# Questions at the Interface: A Binder for a Sphingomonadales Glycosyltransferase

The target is a glycosyltransferase from Sphingomonadales; the chain shown may be one domain of it.

Target sequence: MIFASVGSMLPFDRFVRSVDEWAGAHPETPVFLQIGKGEYEPRHAEFARIVTPADYTRRVKEARLFVAHAGMGSILQALEAGTPILITPRDLARKEITNGHQEATITHFRDRPGITVAETVEALPAAIDAALATETSGGSLSAAAPAPFLEKIAAFIAA

Starting binder sequence: MDILFELLLKIVKQLIKQIKKKKIPPKEAKEYLEKIEEEAKKAIKEGLSNFHDKIVEALESLVKILKDNGVKFSDDFYESYYIFTSN

Predicted structure:
Amino acid sequence: MIFASVGSMLPFDRFVRSVDEWAGAHPETPVFLQIGKGEYEPRHAEFARIVTPADYTRRVKEARLFVAHAGMGSILQALEAGTPILITPRDLARKEITNGHQEATITHFRDRPGITVAETVEALPAAIDAALATETSGGSLSAAAPAPFLEKIAAFIAA
Amino acid sequence: MDILFELLLKIVKQLIKQIKKKKIPPKEAKEYLEKIEEEAKKAIKEGLSNFHDKIVEALESLVKILKDNGVKFSDDFYESYYIFTSN
Repeated sequence: MIFASVGSMLPFDRFVRSVDEWAGAHPETPVFLQIGKGEYEPRHAEFARIVTPADYTRRVKEARLFVAHAGMGSILQALEAGTPILITPRDLARKEITNGHQEATITHFRDRPGITVAETVEALPAAIDAALATETSGGSLSAAAPAPFLEKIAAFIAA
Repeated sequence: MDILFELLLKIVKQLIKQIKKKKIPPKEAKEYLEKIEEEAKKAIKEGLSNFHDKIVEALESLVKILKDNGVKFSDDFYESYYIFTSN
């Protein structure tokens, strides 16, 4: 099963349509789409506009592949669940986001295990096929605290 | 994991540097840094994804205080800040 999500921000109808069309071409692979506030409603995938935090976490954990916009929240969920994630950026020029930070997010994370990238929404169908064919393992988040971070904050607070 | 907390550390280091440089009243700044520390400890134990929004909220409040006190942040700061705070 594929779980795909646009998050809770601005509409991302290009993404939803691309994933839904992929689902129509692959009826053997169930797809659940979280579509947010967009106007396009999937014709092939199951969908919801909003899911509860618990349902979101469960869907990410159970998914064979998590397909998402390039948001930090989506990436964190996937890494923590150990689920492979495919990310694609929202486009500032199309007013899908208010600043261009998602391309920077992609650059920052693209080399990390468990993360794959579709540079554009148009690349999503081929990227989904490739991600499923490689049976890529998910990434991880360590439970170990980064000591320098906590030490820096604690030292300032104590002063 | 390291890359994720490396972003947060980079952001917090720059915030602390500006707090010290501008001599902003430490009480207000410390409250938000304590909140960031508290949520980060919870996130390490219970999962960062569950507390990311709370860390973001505290960061945004602290950045607002610094901007209201005349702090100007570099493009490099905003790149890390927007990556970490993105949903």

Every structure and every outcome below is a computer prediction, not a laboratory measurement.

## The start of the first helix, and the third helix

Problem: Leucine 4, on the binder's first helix, touches the target's Met72, Leu76 and Leu141. What's the mutation leucine 4 to phenylalanine likely to do to predicted binding?

Solution: Likely enhance it, and the variant becomes the working design. Phe4 keeps Met72 and Leu76 but gives up Leu141. One contact fewer is no obvious gain, so the benefit perhaps comes from the larger aromatic surface laid against the two it keeps.

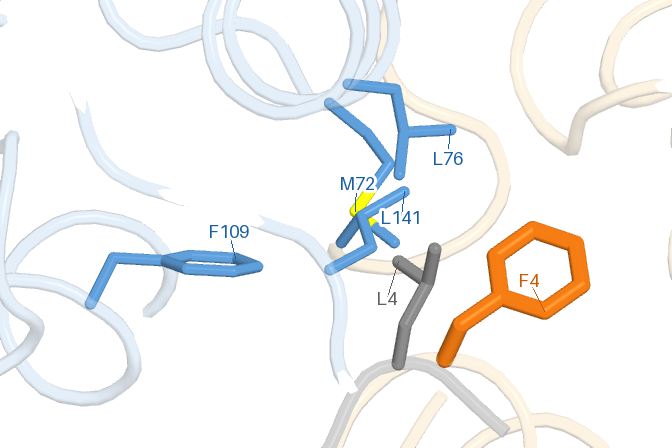
Leucine 4 to phenylalanine, near the target's Met72, Leu76, Phe109 and Leu141; old side chain gray, new one orange, target residues blue. Dashes in these pictures mark polar contacts in a single prediction; the text goes by what most predictions agree on, which may be fewer bonds.

Problem: On the binder's third helix, Leu48 rests against the target's Leu141, while its backbone hydrogen-bonds to the target's Glu80. Is predicted binding better after leucine 48 to alanine, or not?

Solution: Not better; about unchanged, so the working design stays. Ala48 keeps the backbone bond and loses Leu141. That single contact seems to be worth little here, or else the binder's Ile44, which now reaches the target's Leu150, makes up for it.

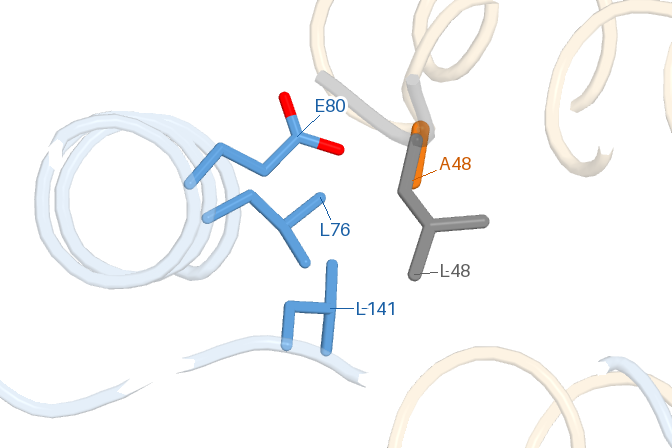
Leucine 48 to alanine, near the target's Leu76, Glu80 and Leu141.

Problem: Two mutations come together. Leu8, on the first helix, sits on the target's Phe149. Ser49, on the third, touches Leu76 and Gln77 and hydrogen-bonds to Glu80 through both backbone and side chain. Do leucine 8 to isoleucine and serine 49 to alanine make this a better binder, by prediction?

Solution: No, it's about the same, and the working design stands. Ile8 still covers Phe149. Ala49 keeps Gln77 and the backbone bond but loses Leu76 and the side-chain bond. As a pair, the changes suggest that this side-chain bond is not critical.

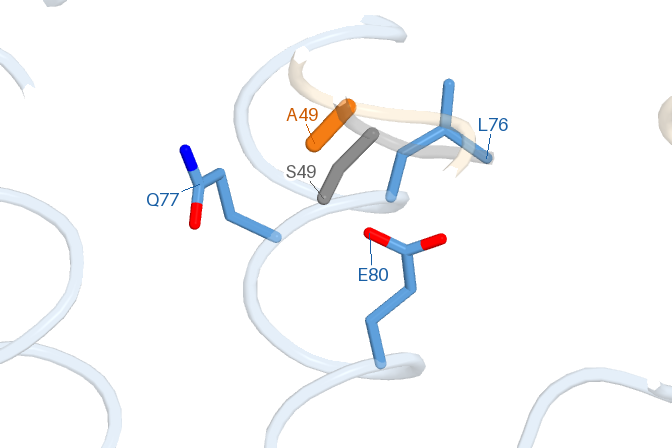
Serine 49 to alanine, near the target's Leu76, Gln77 and Glu80.

Problem: Asp2, in the binder's opening loop, forms a salt bridge with the target's Arg112. Leu48 is back, touching Leu141 and bonding to Glu80 through its backbone. What are aspartate 2 to asparagine and leucine 48 to isoleucine likely to do to predicted binding?

Solution: Likely enhance it; this pair is carried forward. Asn2 trades the salt bridge for contacts with Leu141 and Ser142, and its side chain hydrogen-bonds to Ser142's backbone. Ile48 keeps its earlier contacts and adds Leu76. Either change could be responsible, since they are not tested apart.

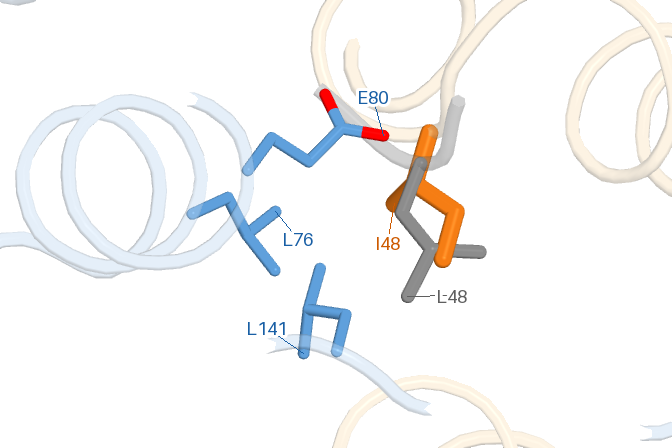
Leucine 48 to isoleucine, near the target's Leu76, Glu80 and Leu141.

## The first and second helices

Problem: Leu33, on the binder's second helix, packs against the target's Ile153, Phe156 and Ile157. Nearby, Ala40 touches Phe149. Is predicted binding better after leucine 33 to histidine and alanine 40 to leucine, or not?

Solution: Not. It's far worse, and the working design is kept. His33 holds only Ile157, while Leu40 keeps Phe149 and adds Leu150. A polar ring probably suits this greasy patch poorly, though the larger residue at 40 may share the blame.

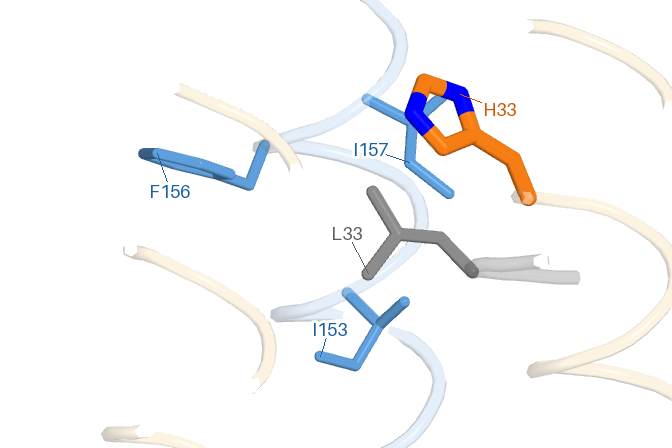
Leucine 33 to histidine, near the target's Ile153, Phe156 and Ile157.

Problem: Suppose position 33 stays greasy but grows. Leu33 touches Ile153, Phe156 and Ile157; Asn2 touches Leu141 and Ser142 and hydrogen-bonds to Ser142's backbone. Do asparagine 2 to threonine and leucine 33 to tryptophan make this a better binder, by prediction?

Solution: No, a far worse one, so nothing is carried forward. Trp33 keeps all three contacts, but the binder's neighboring Lys30 loses its contact with Ile157 and its hydrogen bonds to the backbone of Ile157 and Ala159. Thr2 keeps only Ser142. Trp33's bulk may be displacing Lys30, but the pair leaves that open.

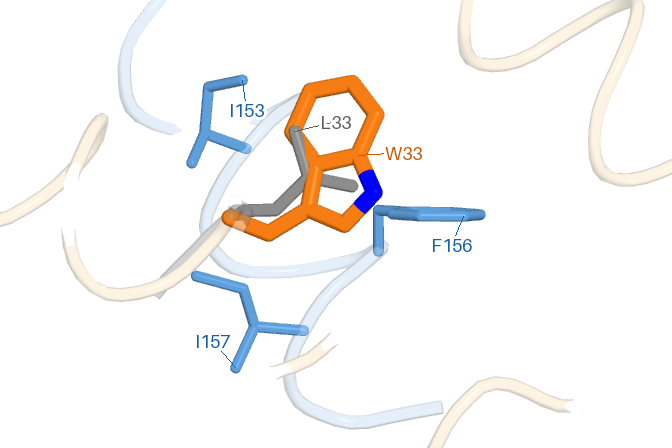
Leucine 33 to tryptophan, near the target's Ile153, Phe156 and Ile157.

Problem: Leu9, on the first helix, lies across the target's Pro148, Phe149 and Lys152. What's leucine 9 to glutamate likely to do to predicted binding?

Solution: Likely diminish it; the working design remains. Glu9 touches only Phe149. The target's lysine might look like a partner for the new charge, yet no salt bridge appears, and a charged group is probably a poor replacement for leucine's greasy cover.

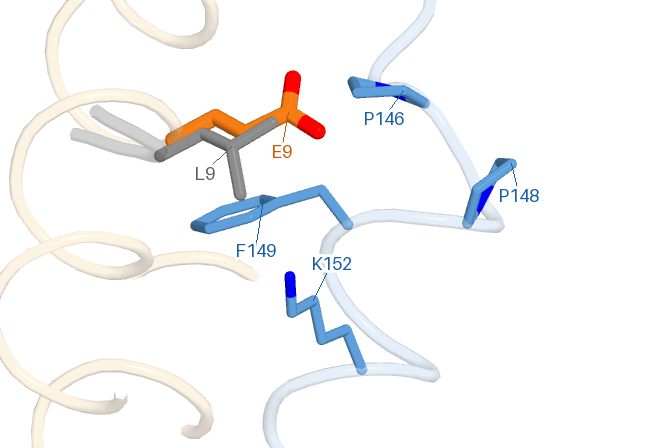
Leucine 9 to glutamate, near the target's Pro146, Pro148, Phe149 and Lys152.

Problem: Glu34, on the second helix, leans on the target's Ile157. Is predicted binding better after glutamate 34 to aspartate, which keeps the charge and shortens the side chain, or not?

Solution: Not. It's far worse, and the working design holds. Asp34 has hardly any contact with Ile157, probably because it is shorter. Binder residues Met1 and Phe5 also lose contacts with the target's prolines, and the lost Ile157 contact alone hardly explains so large a drop.

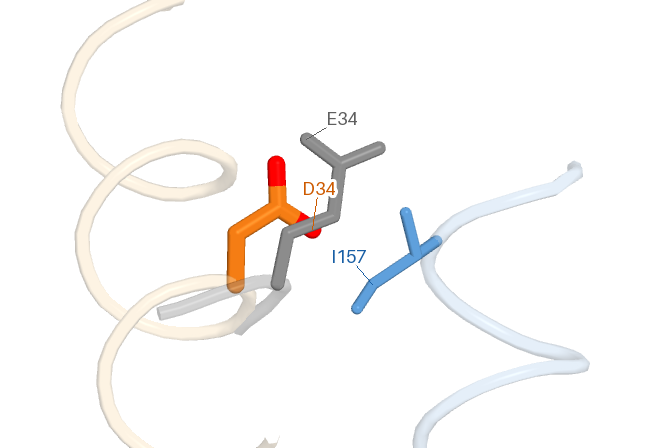
Glutamate 34 to aspartate, near the target's Ile157.

Problem: Phe5, on the first helix, packs against the target's Pro146 and Phe149. Does phenylalanine 5 to methionine make this a better binder, by prediction?

Solution: No, a far worse one; the working design keeps its phenylalanine. Met5 holds Phe149 but loses Pro146, and the binder's Met1 and Leu9 both lose Pro148. Methionine is greasy too, so what is missing may be the aromatic ring.

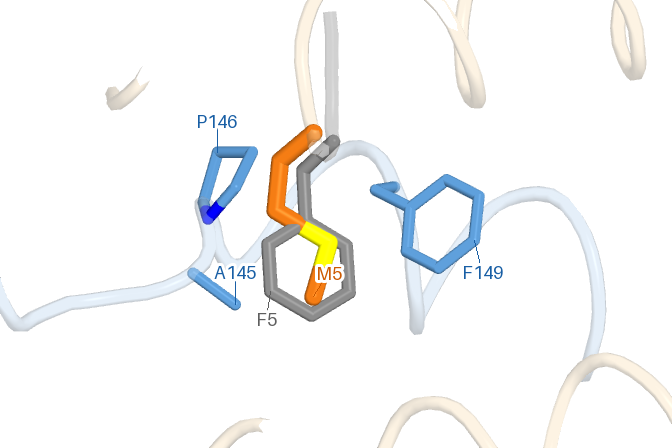
Phenylalanine 5 to methionine, near the target's Ala145, Pro146 and Phe149.

Problem: Lys30 touches the target's Phe156 and Ile157, and its side chain hydrogen-bonds to the backbone of Ile157 and Ala159. Ile44, on the same helix, touches Pro146 and Leu150. What are lysine 30 to glutamate and isoleucine 44 to leucine likely to do to predicted binding?

Solution: Likely diminish it, so the working design is unchanged. Glu30 loses both hydrogen bonds and nearly all contact; Leu44 keeps Pro146 but not Leu150. The reversed charge at 30 is a plausible cause, though the two mutations can't be separated.

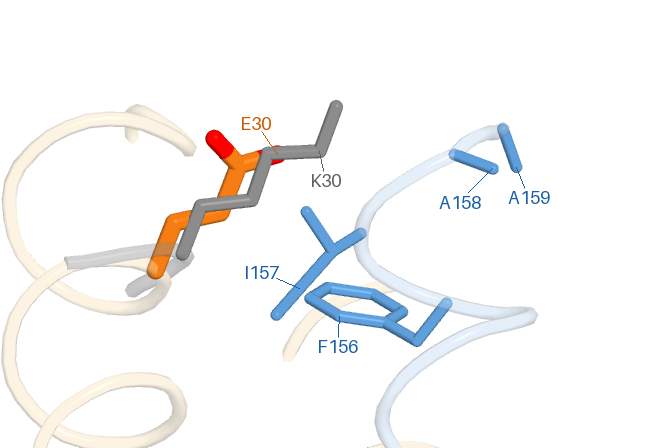
Lysine 30 to glutamate, near the target's Phe156, Ile157, Ala158 and Ala159.

Problem: Back to Leu9 and its three target contacts, Pro148, Phe149 and Lys152. Is predicted binding better after leucine 9 to valine, which stays greasy but is smaller, or not?

Solution: Not. It's worse, and leucine stays in the working design. Val9 touches Phe149 alone. Being greasy is apparently not enough here; the side chain probably also needs leucine's reach.

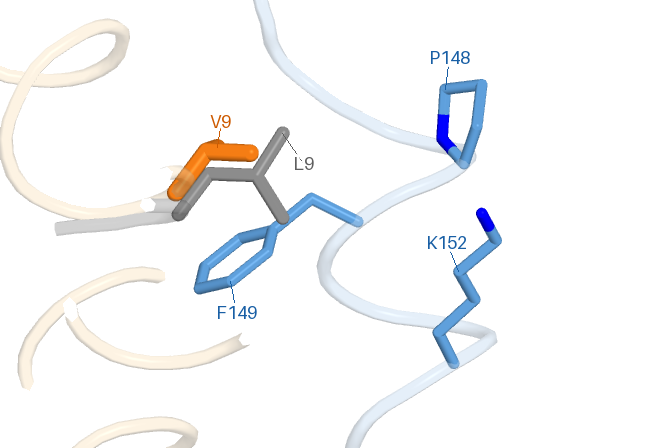
Leucine 9 to valine, near the target's Pro148, Phe149 and Lys152.

## The third and fourth helices

Problem: Ile83, on the binder's fourth helix, sits among the target's Ala104, Thr105 and His108. Does isoleucine 83 to tyrosine make this a better binder, by prediction?

Solution: No, a far worse one; the working design stands. Tyr83 loses Ala104 but gains Met72 and Phe109, so the contacts at this position don't explain the result. The larger side chain may fit only at a cost elsewhere: the binder's Ser49 loses Leu76, and Met1 loses Pro148.

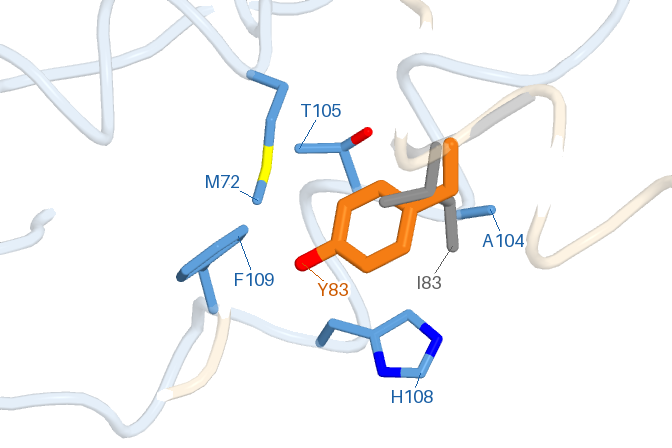
Isoleucine 83 to tyrosine, near the target's Met72, Ala104, Thr105, His108 and Phe109.

Problem: Ser49 again touches Leu76 and Gln77 and bonds to Glu80 through backbone and side chain. What's serine 49 to glutamate likely to do to predicted binding?

Solution: Likely diminish it, and by a lot; serine is retained. Glu49 keeps Gln77 and the backbone bond, but its side chain now places a negative charge close to the target's negative Glu80. Repulsion between them is the likely reason.

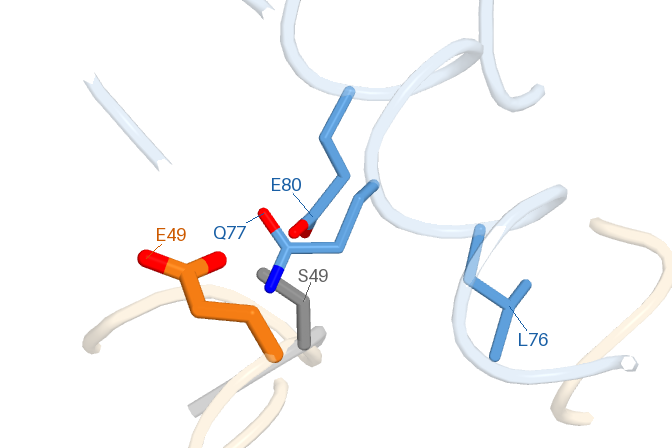
Serine 49 to glutamate, near the target's Leu76, Gln77 and Glu80.

## From the first helix to the closing loop

Problem: Ile16, farther along the first helix, touches the target's Lys152 and Phe156. Is predicted binding better after isoleucine 16 to phenylalanine, or not?

Solution: Better, yes, and this variant becomes the working design. Phe16 keeps Phe156, exchanges Lys152 for Ala159, and probably gains from setting one aromatic ring against another. The binder's Val12 now reaches Phe156 as well, although Ile19 and Lys20 let go of it.

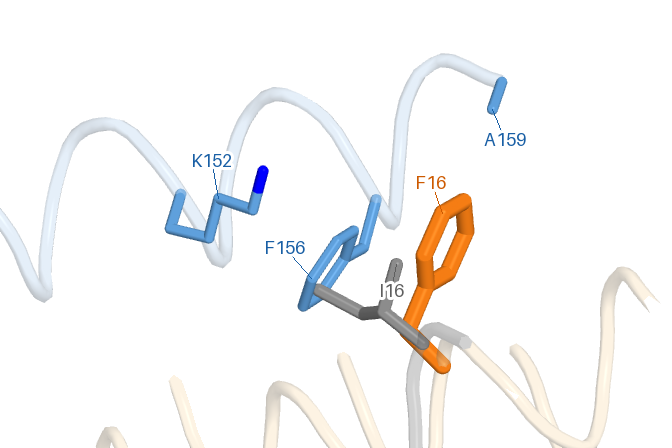
Isoleucine 16 to phenylalanine, near the target's Lys152, Phe156 and Ala159.

Problem: Ser86, in the binder's closing loop, bonds to the backbone of the target's Met72 through both its own backbone and its side chain. Ser49 has its usual contacts with Leu76, Gln77 and Glu80. Do serine 49 to alanine and serine 86 to asparagine make this a better binder, by prediction?

Solution: No, a worse one, so neither is kept. Ala49 loses only the side-chain bond to Glu80. Asn86 keeps the backbone pairing, but its side chain turns to Ile97 and the backbone of Asn99. The larger residue at 86 may be the problem, but the pair doesn't prove it.

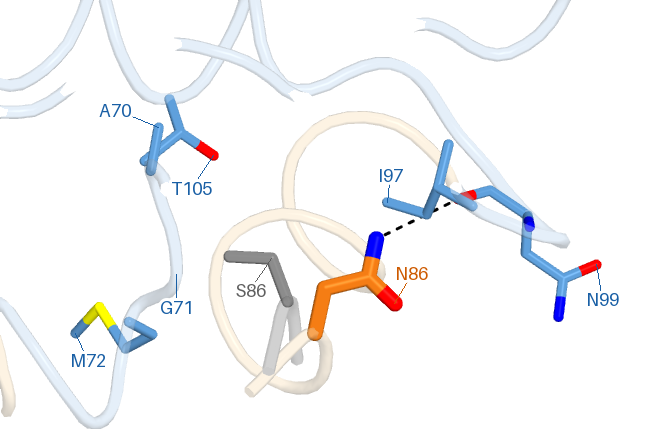
Serine 86 to asparagine, near the target's Ala70, Gly71, Met72, Ile97, Asn99 and Thr105.

Problem: With Phe16 now in place, Leu9 still covers Pro148, Phe149 and Lys152. What's leucine 9 to glutamate likely to do to predicted binding in this new setting?

Solution: Likely diminish it, this time by a lot; the working design keeps leucine. Glu9 does form a salt bridge with Lys152, yet loses Pro148, and the binder's Met1 loses both Pro148 and Phe149. The new charge pair apparently doesn't repay the lost greasy packing.

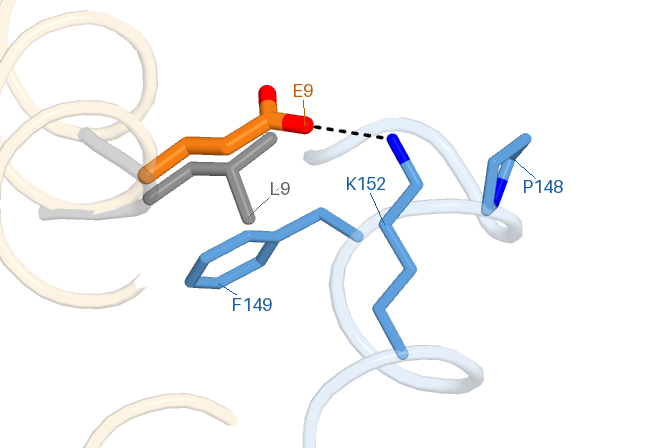
Leucine 9 to glutamate, near the target's Pro148, Phe149 and Lys152.

Problem: Asp76, on the fourth helix, has no steady contact with the target. Ser49 contacts Leu76, Gln77 and Glu80 as before. Is predicted binding better after serine 49 to alanine and aspartate 76 to glutamate, or not?

Solution: Not better; about unchanged, and the working design stays. Ala49 again gives up only the side-chain bond to Glu80, and Glu76 touches nothing steadily either. With the charge at 76 preserved and away from the contacts, little change is unsurprising.

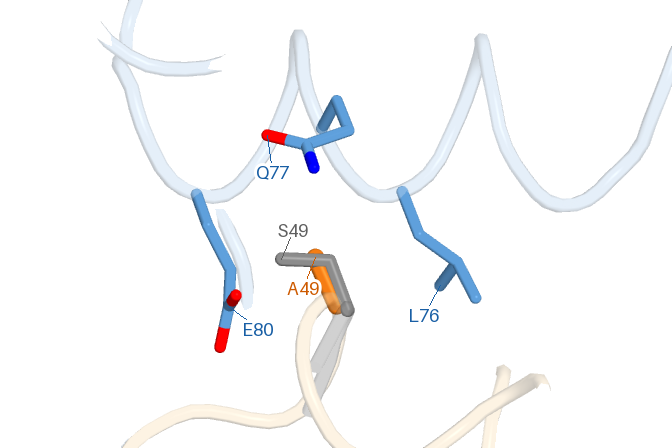
Serine 49 to alanine, near the target's Leu76, Gln77 and Glu80.

Problem: Ile3, on the first helix, touches the target's His108, Phe109 and Arg112. Ile48 packs on Leu76 and Leu141, with its backbone bonded to Glu80. Do isoleucine 3 to valine and isoleucine 48 to tyrosine make this a better binder, by prediction?

Solution: No, a far worse one, and the working design is untouched. Val3 loses His108. Tyr48 loses Leu76 and lies against Glu80, while the binder's Asn2 loses its hold on Ser142. Tyrosine's size and polarity may suit this greasy spot badly, but valine's share is unknown.

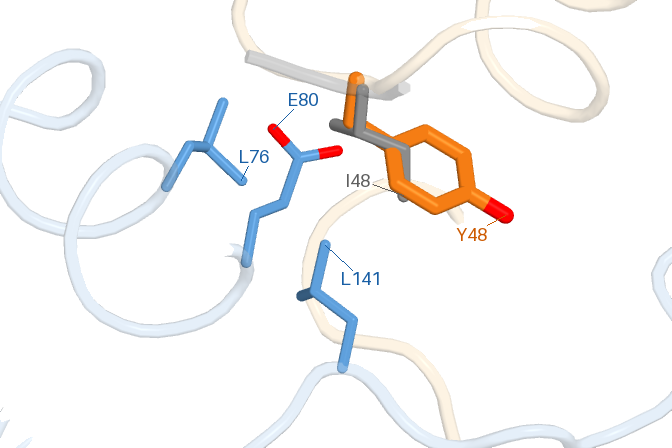
Isoleucine 48 to tyrosine, near the target's Leu76, Glu80 and Leu141.

## The whole interface

The last working design is the overall best, predicted to be far better than the start. It carries aspartate 2 to asparagine, leucine 4 to phenylalanine, isoleucine 16 to phenylalanine and leucine 48 to isoleucine.

Final binder sequence: MNIFFELLLKIVKQLFKQIKKKKIPPKEAKEYLEKIEEEAKKAIKEGISNFHDKIVEALESLVKILKDNGVKFSDDFYESYYIFTSN

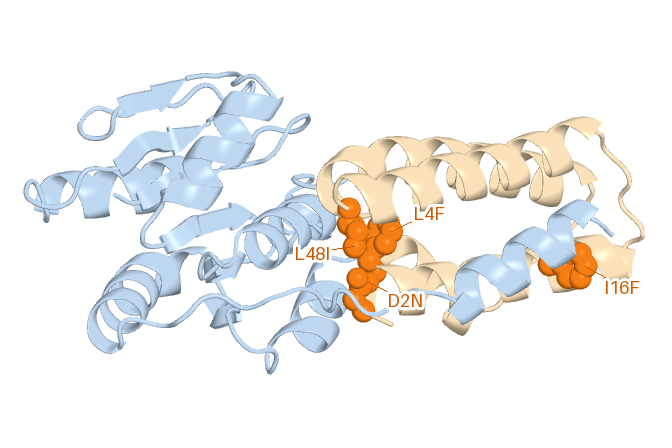
The whole final complex, target pale blue and binder pale orange, with side chains that differ from the start as orange spheres.

What does this target want from a binder? The predictions favor a greasy first helix: phenylalanine at 4, 5 and 16, and a full-length leucine at 9, where valine and glutamate both fare worse. On the second helix they favor Glu34 over aspartate. Leu33 and Lys30 also look worth keeping, though their replacements were only tried alongside other mutations.

On the third helix, position 48 tolerates alanine and does well with isoleucine, the latter in company with Asn2; tyrosine there is suspect. Position 49 seems to accept serine or alanine, but an acid facing the target's Glu80 is best avoided. On the fourth helix, isoleucine is favored over tyrosine at 83, and Ser86 is the cautious choice in the closing loop.

The broad lesson, as predicted, is to cover the target's Phe149, Phe156 and neighboring prolines with well-fitted greasy side chains, and to be wary of adding charge or bulk merely because a new contact looks possible.